# Editing a minibinder against a DUF1016 domain protein

The target was the DUF1016 N-terminal domain-containing protein from Capnocytophaga.

Target sequence (possibly a single domain): MKKDTKPLNKNLLSELSVLIENGQQQIVYYANSTLTLVFWQVGKRINEDVLNNERATYGKRIVPMIANELESKYGRNFTEKNIRRMMQFAEVFPDFQIVVPLSRQLSSSSIW

Starting binder sequence: GIEEKKAEIAAKEKEITANEKATNKKFKYVEDNWDKLSMKEKKKGATARMPAMGELNKLLVQLEVLQIKLAIAELAAAS

Modelled complex:
Amino acid sequence: MKKDTKPLNKNLLSELSVLIENGQQQIVYYANSTLTLVFWQVGKRINEDVLNNERATYGKRIVPMIANELESKYGRNFTEKNIRRMMQFAEVFPDFQIVVPLSRQLSSSSIW
Amino acid sequence: GIEEKKAEIAAKEKEITANEKATNKKFKYVEDNWDKLSMKEKKKGATARMPAMGELNKLLVQLEVLQIKLAIAELAAAS
Repeated sequence: MKKDTKPLNKNLLSELSVLIENGQQQIVYYANSTLTLVFWQVGKRINEDVLNNERATYGKRIVPMIANELESKYGRNFTEKNIRRMMQFAEVFPDFQIVVPLSRQLSSSSIW
Repeated sequence: GIEEKKAEIAAKEKEITANEKATNKKFKYVEDNWDKLSMKEKKKGATARMPAMGELNKLLVQLEVLQIKLAIAELAAAS
């Protein structure tokens, strides 16, 4: 009796890989404006927390702590440097109504 | 093959590190001097940095895709 030792079909695995890659590339393409909005919202919320605290040293401690947690959970987008960049972006563009169209412009006009 | 995919991952990781270094270098003046900048300068710097952060995210997603493809190839080789 023949033992059935048929290996996984490499054409199938190749086709699955292409489908996954194409899907993830589409996610990246459409996510750029959403990601800009997420970064803005993160920065704005941290800025509000810092502003509402009466202690002068609060911001110095809380930003590194937030970055440690977010980088650990969500990866290298959320280093302390990037968190501070998000805070600065929200500082200079505080109005959501302005940021929504700006996020679309940044996502489409930065494509070379 | 598996070794080719591992090489692609290593190259992508180097690309991510290079992107982070280039971003830090490009915006060092803005970041070192933020409190001294005019509002016009702050808006220009903050706006210019957002595409760079988007590029980092693109590279990180690409790395994740490569890691999934390696895992698939390793599964095929083990069967």

None of these binders was made or assayed, so every structure and every effect on binding is a computed prediction.

Step 1. Pro51Gln replaced a proline in the binder's second helix that lay against the target's Leu106. The result was a predicted gain, and this design became the running best. Gln51 kept the Leu106 contact and added a hydrogen bond to Ser109 in a target loop, although the binder's Met50 lost contact with Thr36 and Leu106. Proline cannot donate a backbone hydrogen bond and tends to distort helices, so its removal may have mattered more than the new bond.

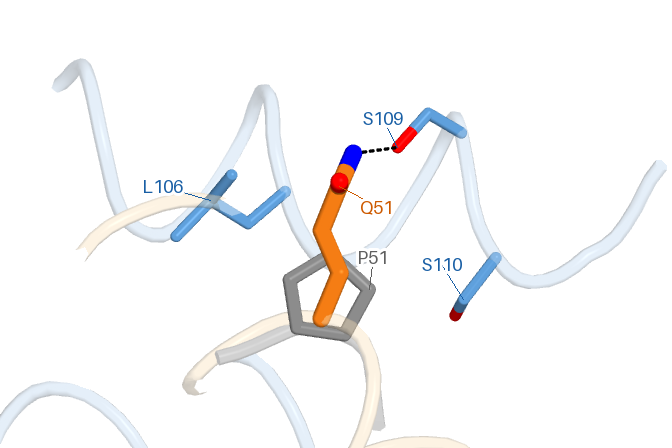
Pro51Gln beside the target's Leu106, Ser109 and Ser110, with the old side chain in gray, the new one in orange and target residues in blue. Each close-up shows one of several predicted models, with close polar atoms joined by dashes; the text follows the consensus of the predictions, so the two can differ.

Step 2. Arg49Gln changed a second-helix residue that hydrogen-bonded to the target's Gln88 and rested against Arg85, putting two positive charges close together. Predicted binding was essentially unchanged, and Arg49 stayed. Glutamine preserved both contacts without the charge. That this brought no benefit suggested the repulsion had cost little, perhaps because the binder's Glu31 already offset the charge on Arg85.

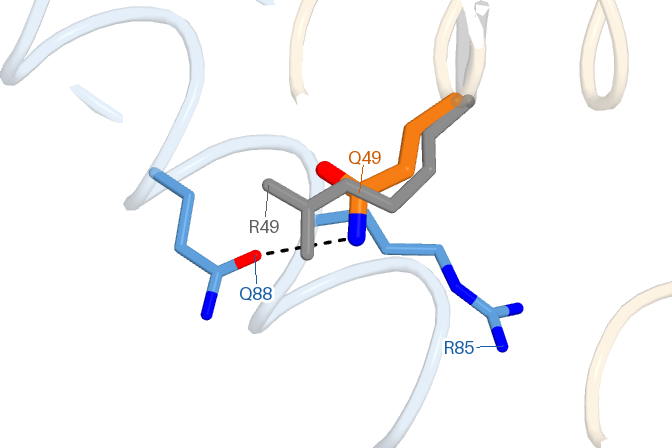
Arg49Gln with the target's Arg85 and Gln88.

Step 3. Leu60Ala shortened a second-helix side chain that leaned on Arg76, in a target loop. A predicted loss followed, so leucine was retained. Alanine had no lasting contact with the target, and the binder's Met53 also lost touch with Met86. Arginine has a hydrocarbon stem beneath its charged tip, and leucine probably gave it a nonpolar surface that a lone methyl group could not supply.

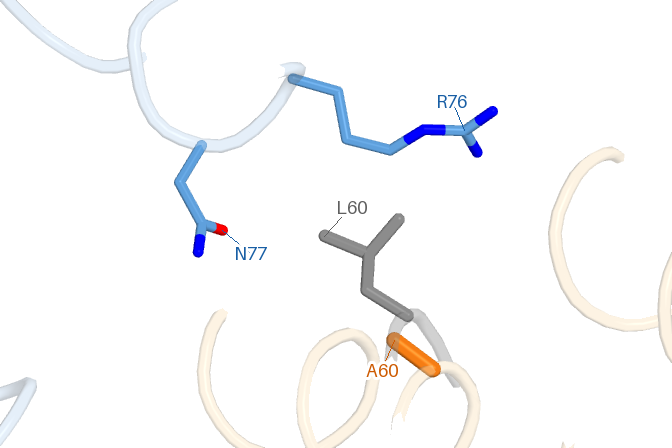
Leu60Ala near the target's Arg76 and Asn77.

Step 4. Gln51Lys put a positive charge in place of the glutamine that touched the target's Leu106 and hydrogen-bonded to Ser109. The prediction showed no real change, and Gln51 remained. Lysine only grazed Leu106 and made no bond to Ser109, while the binder's Thr17 picked up a hydrogen bond to Arg76. With two different side chains serving about equally well, the gain in step 1 seemed more likely to have come from removing proline.

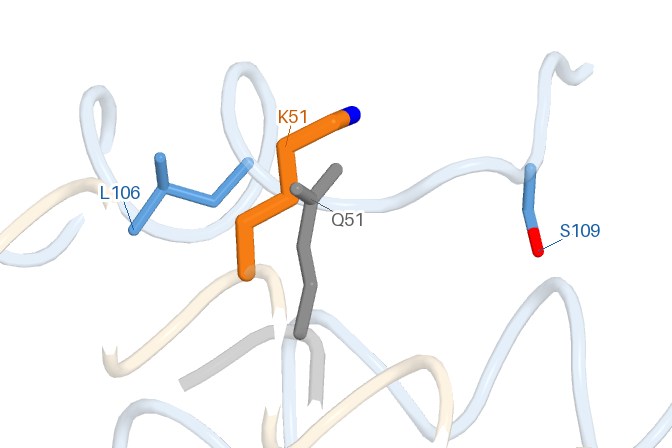
Gln51Lys alongside the target's Leu106 and Ser109.

Step 5. Thr47Ile altered a second-helix residue in contact with the target's Leu102. This gave a predicted gain and joined Gln51 in the running best. Isoleucine held on to Leu102 and also reached Phe93. Elsewhere, the binder's Ile16 and Thr17 engaged Arg76, and Gln51 lost its bond to Ser109. Isoleucine is branched like threonine but larger and without a hydroxyl, which probably suited these two hydrophobic partners better.

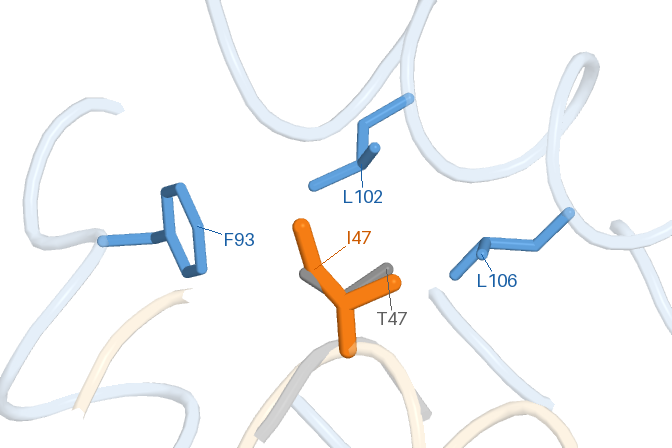
Thr47Ile with the target's Phe93, Leu102 and Leu106.

Step 6. Lys58Gln removed the charge from a second-helix residue that rested against the target's Val28. It produced neither a predicted gain nor a loss and was set aside. Glutamine left Val28 and merely brushed Asn32 and Ser110. Neither lysine's charge nor its contact with Val28 appeared to contribute much.

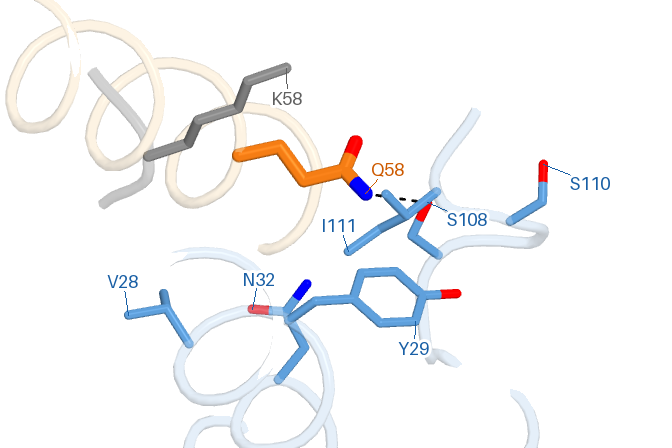
Lys58Gln among target residues including Val28, Asn32 and Ser110.

Step 7. Glu31Val replaced a glutamate in the binder's first helix that formed a salt bridge with the target's Arg85. The predicted loss was large, and the edit was discarded. Valine found no stable partner on the target. Being short and uncharged, it could not pair with Arg85, which probably left that arginine's charge poorly balanced beside the binder's Arg49.

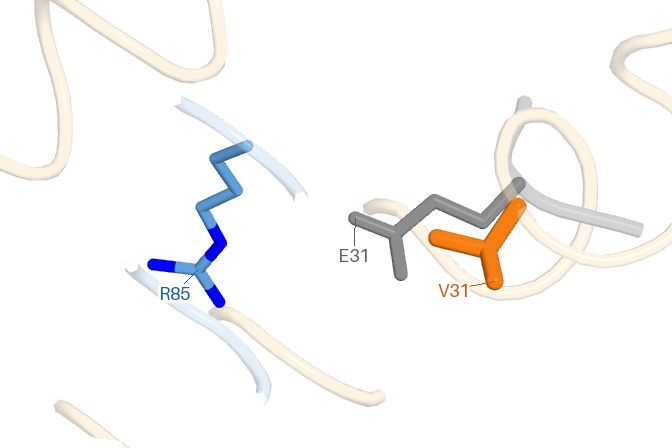
Glu31Val opposite the target's Arg85.

Step 8. Gly54Leu added a side chain in the second helix, where only the backbone had met the target, through a hydrogen bond to Asn32. The outcome was a predicted gain, and Leu54 entered the running best. Leucine settled against Asn32 and Leu35. Nearby, the binder's Met50 regained the target's Thr36, and Asn57 switched its hydrogen bond from Asn32 to Asn77. Leucine likely filled space that glycine had left empty, and its stronger preference for helices may also have helped.

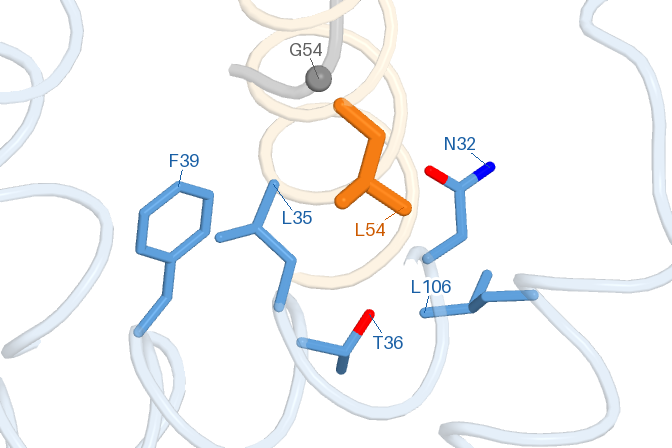
Gly54Leu with the target's Asn32, Leu35, Thr36, Phe39 and Leu106.

Step 9. Leu56Phe enlarged a second-helix residue that only skimmed the target's Arg76, Asn77 and Asn82. Predicted binding held level, so Leu56 stayed. The ring lay against Arg76, but the binder's Ile16 and Thr17 both lost their contacts with that arginine. The edit seemed to exchange one way of holding Arg76 for another.

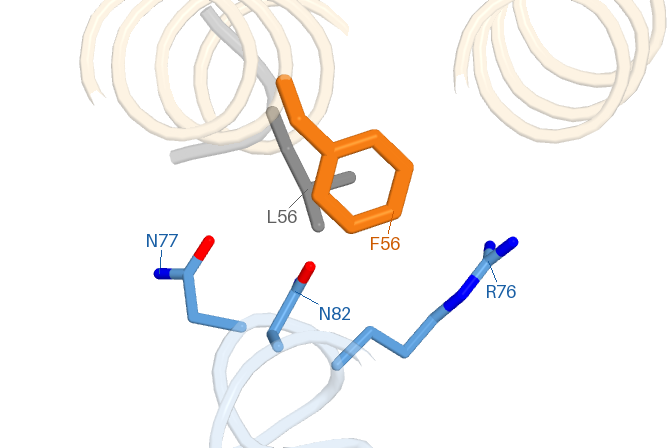
Leu56Phe near the target's Arg76, Asn77 and Asn82.

Step 10. Ala46Arg placed a long, charged side chain where a small second-helix residue had nestled against the target's Phe89. It brought a large predicted loss and was dropped. The variant could not be placed reliably on the target, so its contacts were unknown. A plausible explanation was that a space suited to a methyl group had no room for arginine and no good way to accommodate its charge.

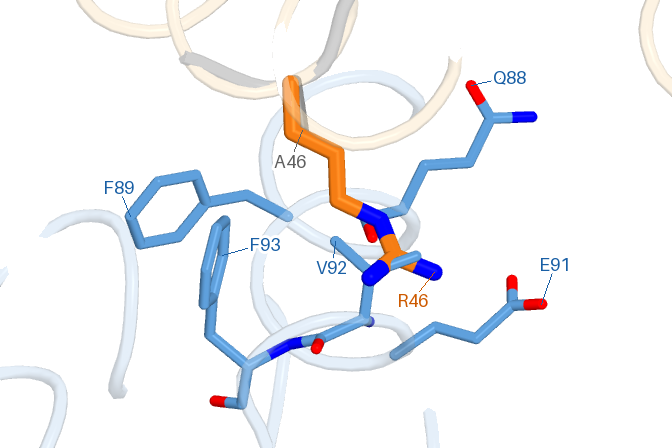
Ala46Arg laid onto the earlier design's pose, with the target's Gln88, Phe89, Glu91, Val92 and Phe93.

Step 11. Ile72Glu introduced a negative charge late in the second helix, where isoleucine made only glancing contact with the target's Leu13. No appreciable change was predicted, and Ile72 was kept. Glutamate made no persistent target contact. The position probably lay too near the edge of the interface for this change in chemistry to matter.

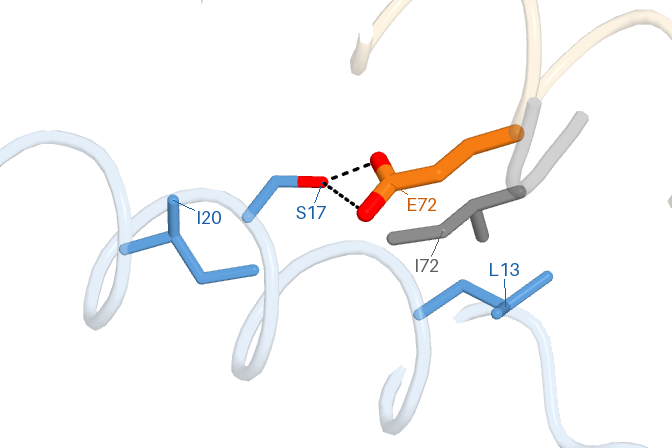
Ile72Glu with the target's Leu13, Ser17 and Ile20.

Step 12. Ile16Tyr brought an aromatic ring to a first-helix position that lay against the target's Arg76. The edit was neutral in the prediction and was not carried forward. Tyrosine also contacted Arg76, which gained a salt bridge to the binder's Glu13 while losing its salt bridge to Glu20 and its hydrogen bond to Thr17. These rearrangements may have roughly cancelled.

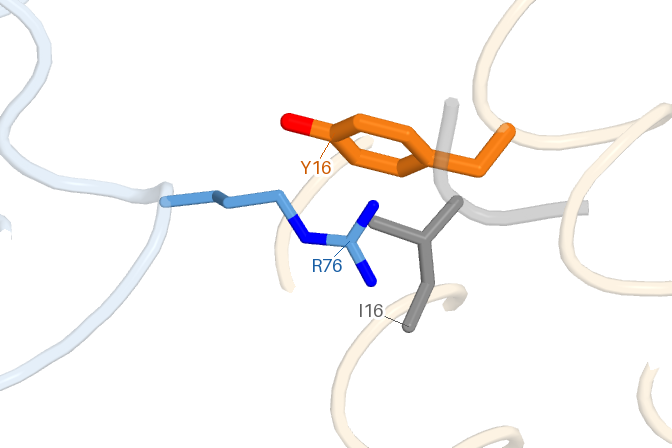
Ile16Tyr beside the target's Arg76.

Step 13. Glu31Arg reversed the charge of the first-helix residue paired with the target's Arg85. This was a predicted loss, and Glu31 remained. The salt bridge disappeared, and the new arginine sat close to the target's Lys81, another positive charge. Both edits at this position removed the acid, which pointed to the salt bridge as the feature that mattered. The contacts did not explain why valine had fared worse than arginine.

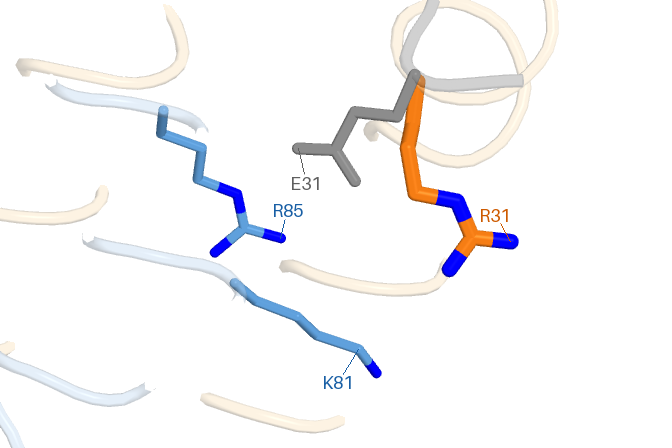
Glu31Arg with the target's Lys81 and Arg85.

Step 14. Ile16Val trimmed one carbon from the first-helix isoleucine touching the target's Arg76. Predicted binding scarcely moved, leaving the running best as it was. Valine still reached Arg76. Since isoleucine, tyrosine and valine all made this contact and performed alike, side-chain size appeared to matter little here.

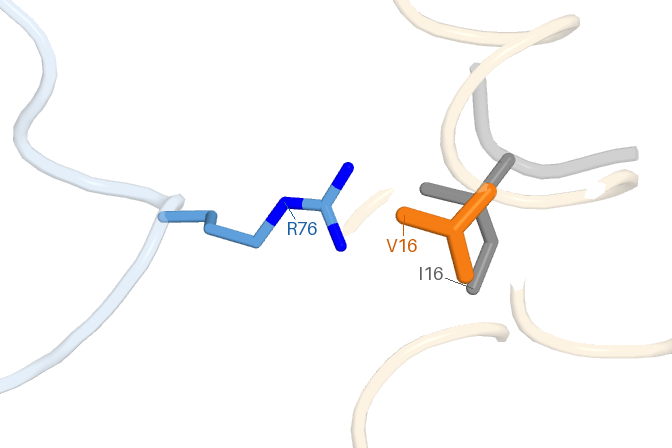
Ile16Val beside the target's Arg76.

Step 15. Thr17Ser took a methyl group off a first-helix residue that hydrogen-bonded to the target's Arg76. The prediction was about the same as for the running best, and Thr17 stayed. Serine kept a hydroxyl but made only faint contact with Arg76. The hydrogen bond was probably worth little, as is common where water can supply an alternative partner.

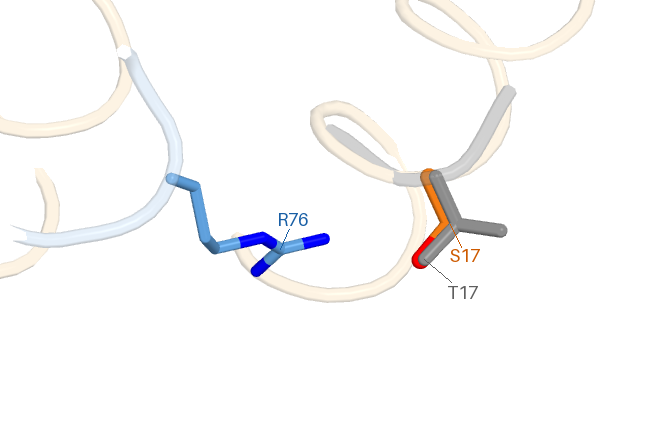
Thr17Ser near the target's Arg76.

Step 16. Lys58Phe swapped a second-helix lysine, by then only brushing the target's Val28, for a large hydrophobic residue. There was no clear predicted gain or loss, and the edit was not adopted. The ring made no sustained contact with the target. As with glutamine in step 6, this suggested that position 58 played little part in the interface, and that a hydrophobic group needs a surface to bury itself against.

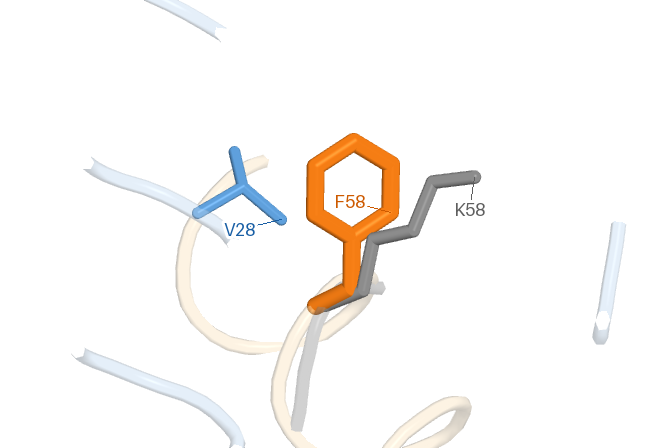
Lys58Phe near the target's Val28.

The best design overall was the one reached in step 8, carrying Thr47Ile, Pro51Gln and Gly54Leu. Together these edits gave a large predicted gain over the start, with a confidently modelled interface.

Final binder sequence: GIEEKKAEIAAKEKEITANEKATNKKFKYVEDNWDKLSMKEKKKGAIARMQAMLELNKLLVQLEVLQIKLAIAELAAAS

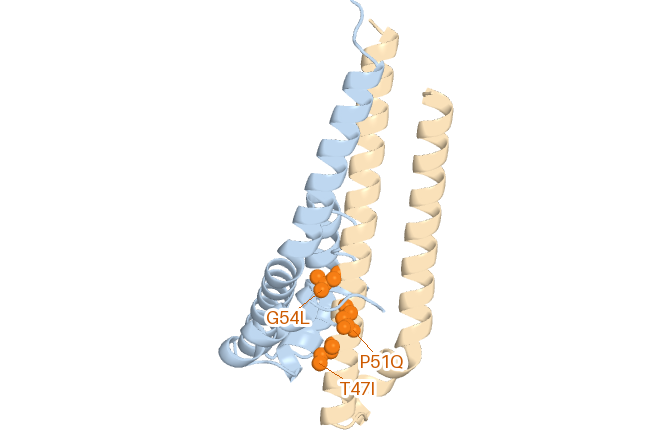
The whole final complex, with the target in pale blue, the binder in pale orange and the side chains that differ from the start as orange spheres.

For this target, the predictions favored a binder whose second helix presented a well-fitted hydrophobic face. That meant small alanine at position 46 against the target's Phe89, isoleucine at 47 against Phe93 and Leu102, and leucine at 54 against Asn32 and Leu35. Leucine at 60 covered the target's Arg76, and position 51 did well with glutamine or lysine in place of proline. The binder's Met50 and Met53 made broad contact around the target's Phe39, though neither was edited, so their importance remained untested.

Among polar contacts, the predictions most clearly favored glutamate at binder position 31, paired with the target's Arg85. The binder's Glu20, Lys42 and Lys69, also unedited, formed modelled salt bridges with Arg76, Glu91 and Glu21, respectively. Binder positions 16, 17, 49, 56, 58 and 72 tolerated the edits tried without offering a predicted gain. The choices to avoid, by these predictions, were removing or reversing the charge at 31, putting a bulky charged residue at 46, shrinking 60 to alanine, and leaving proline at 51 or glycine at 54.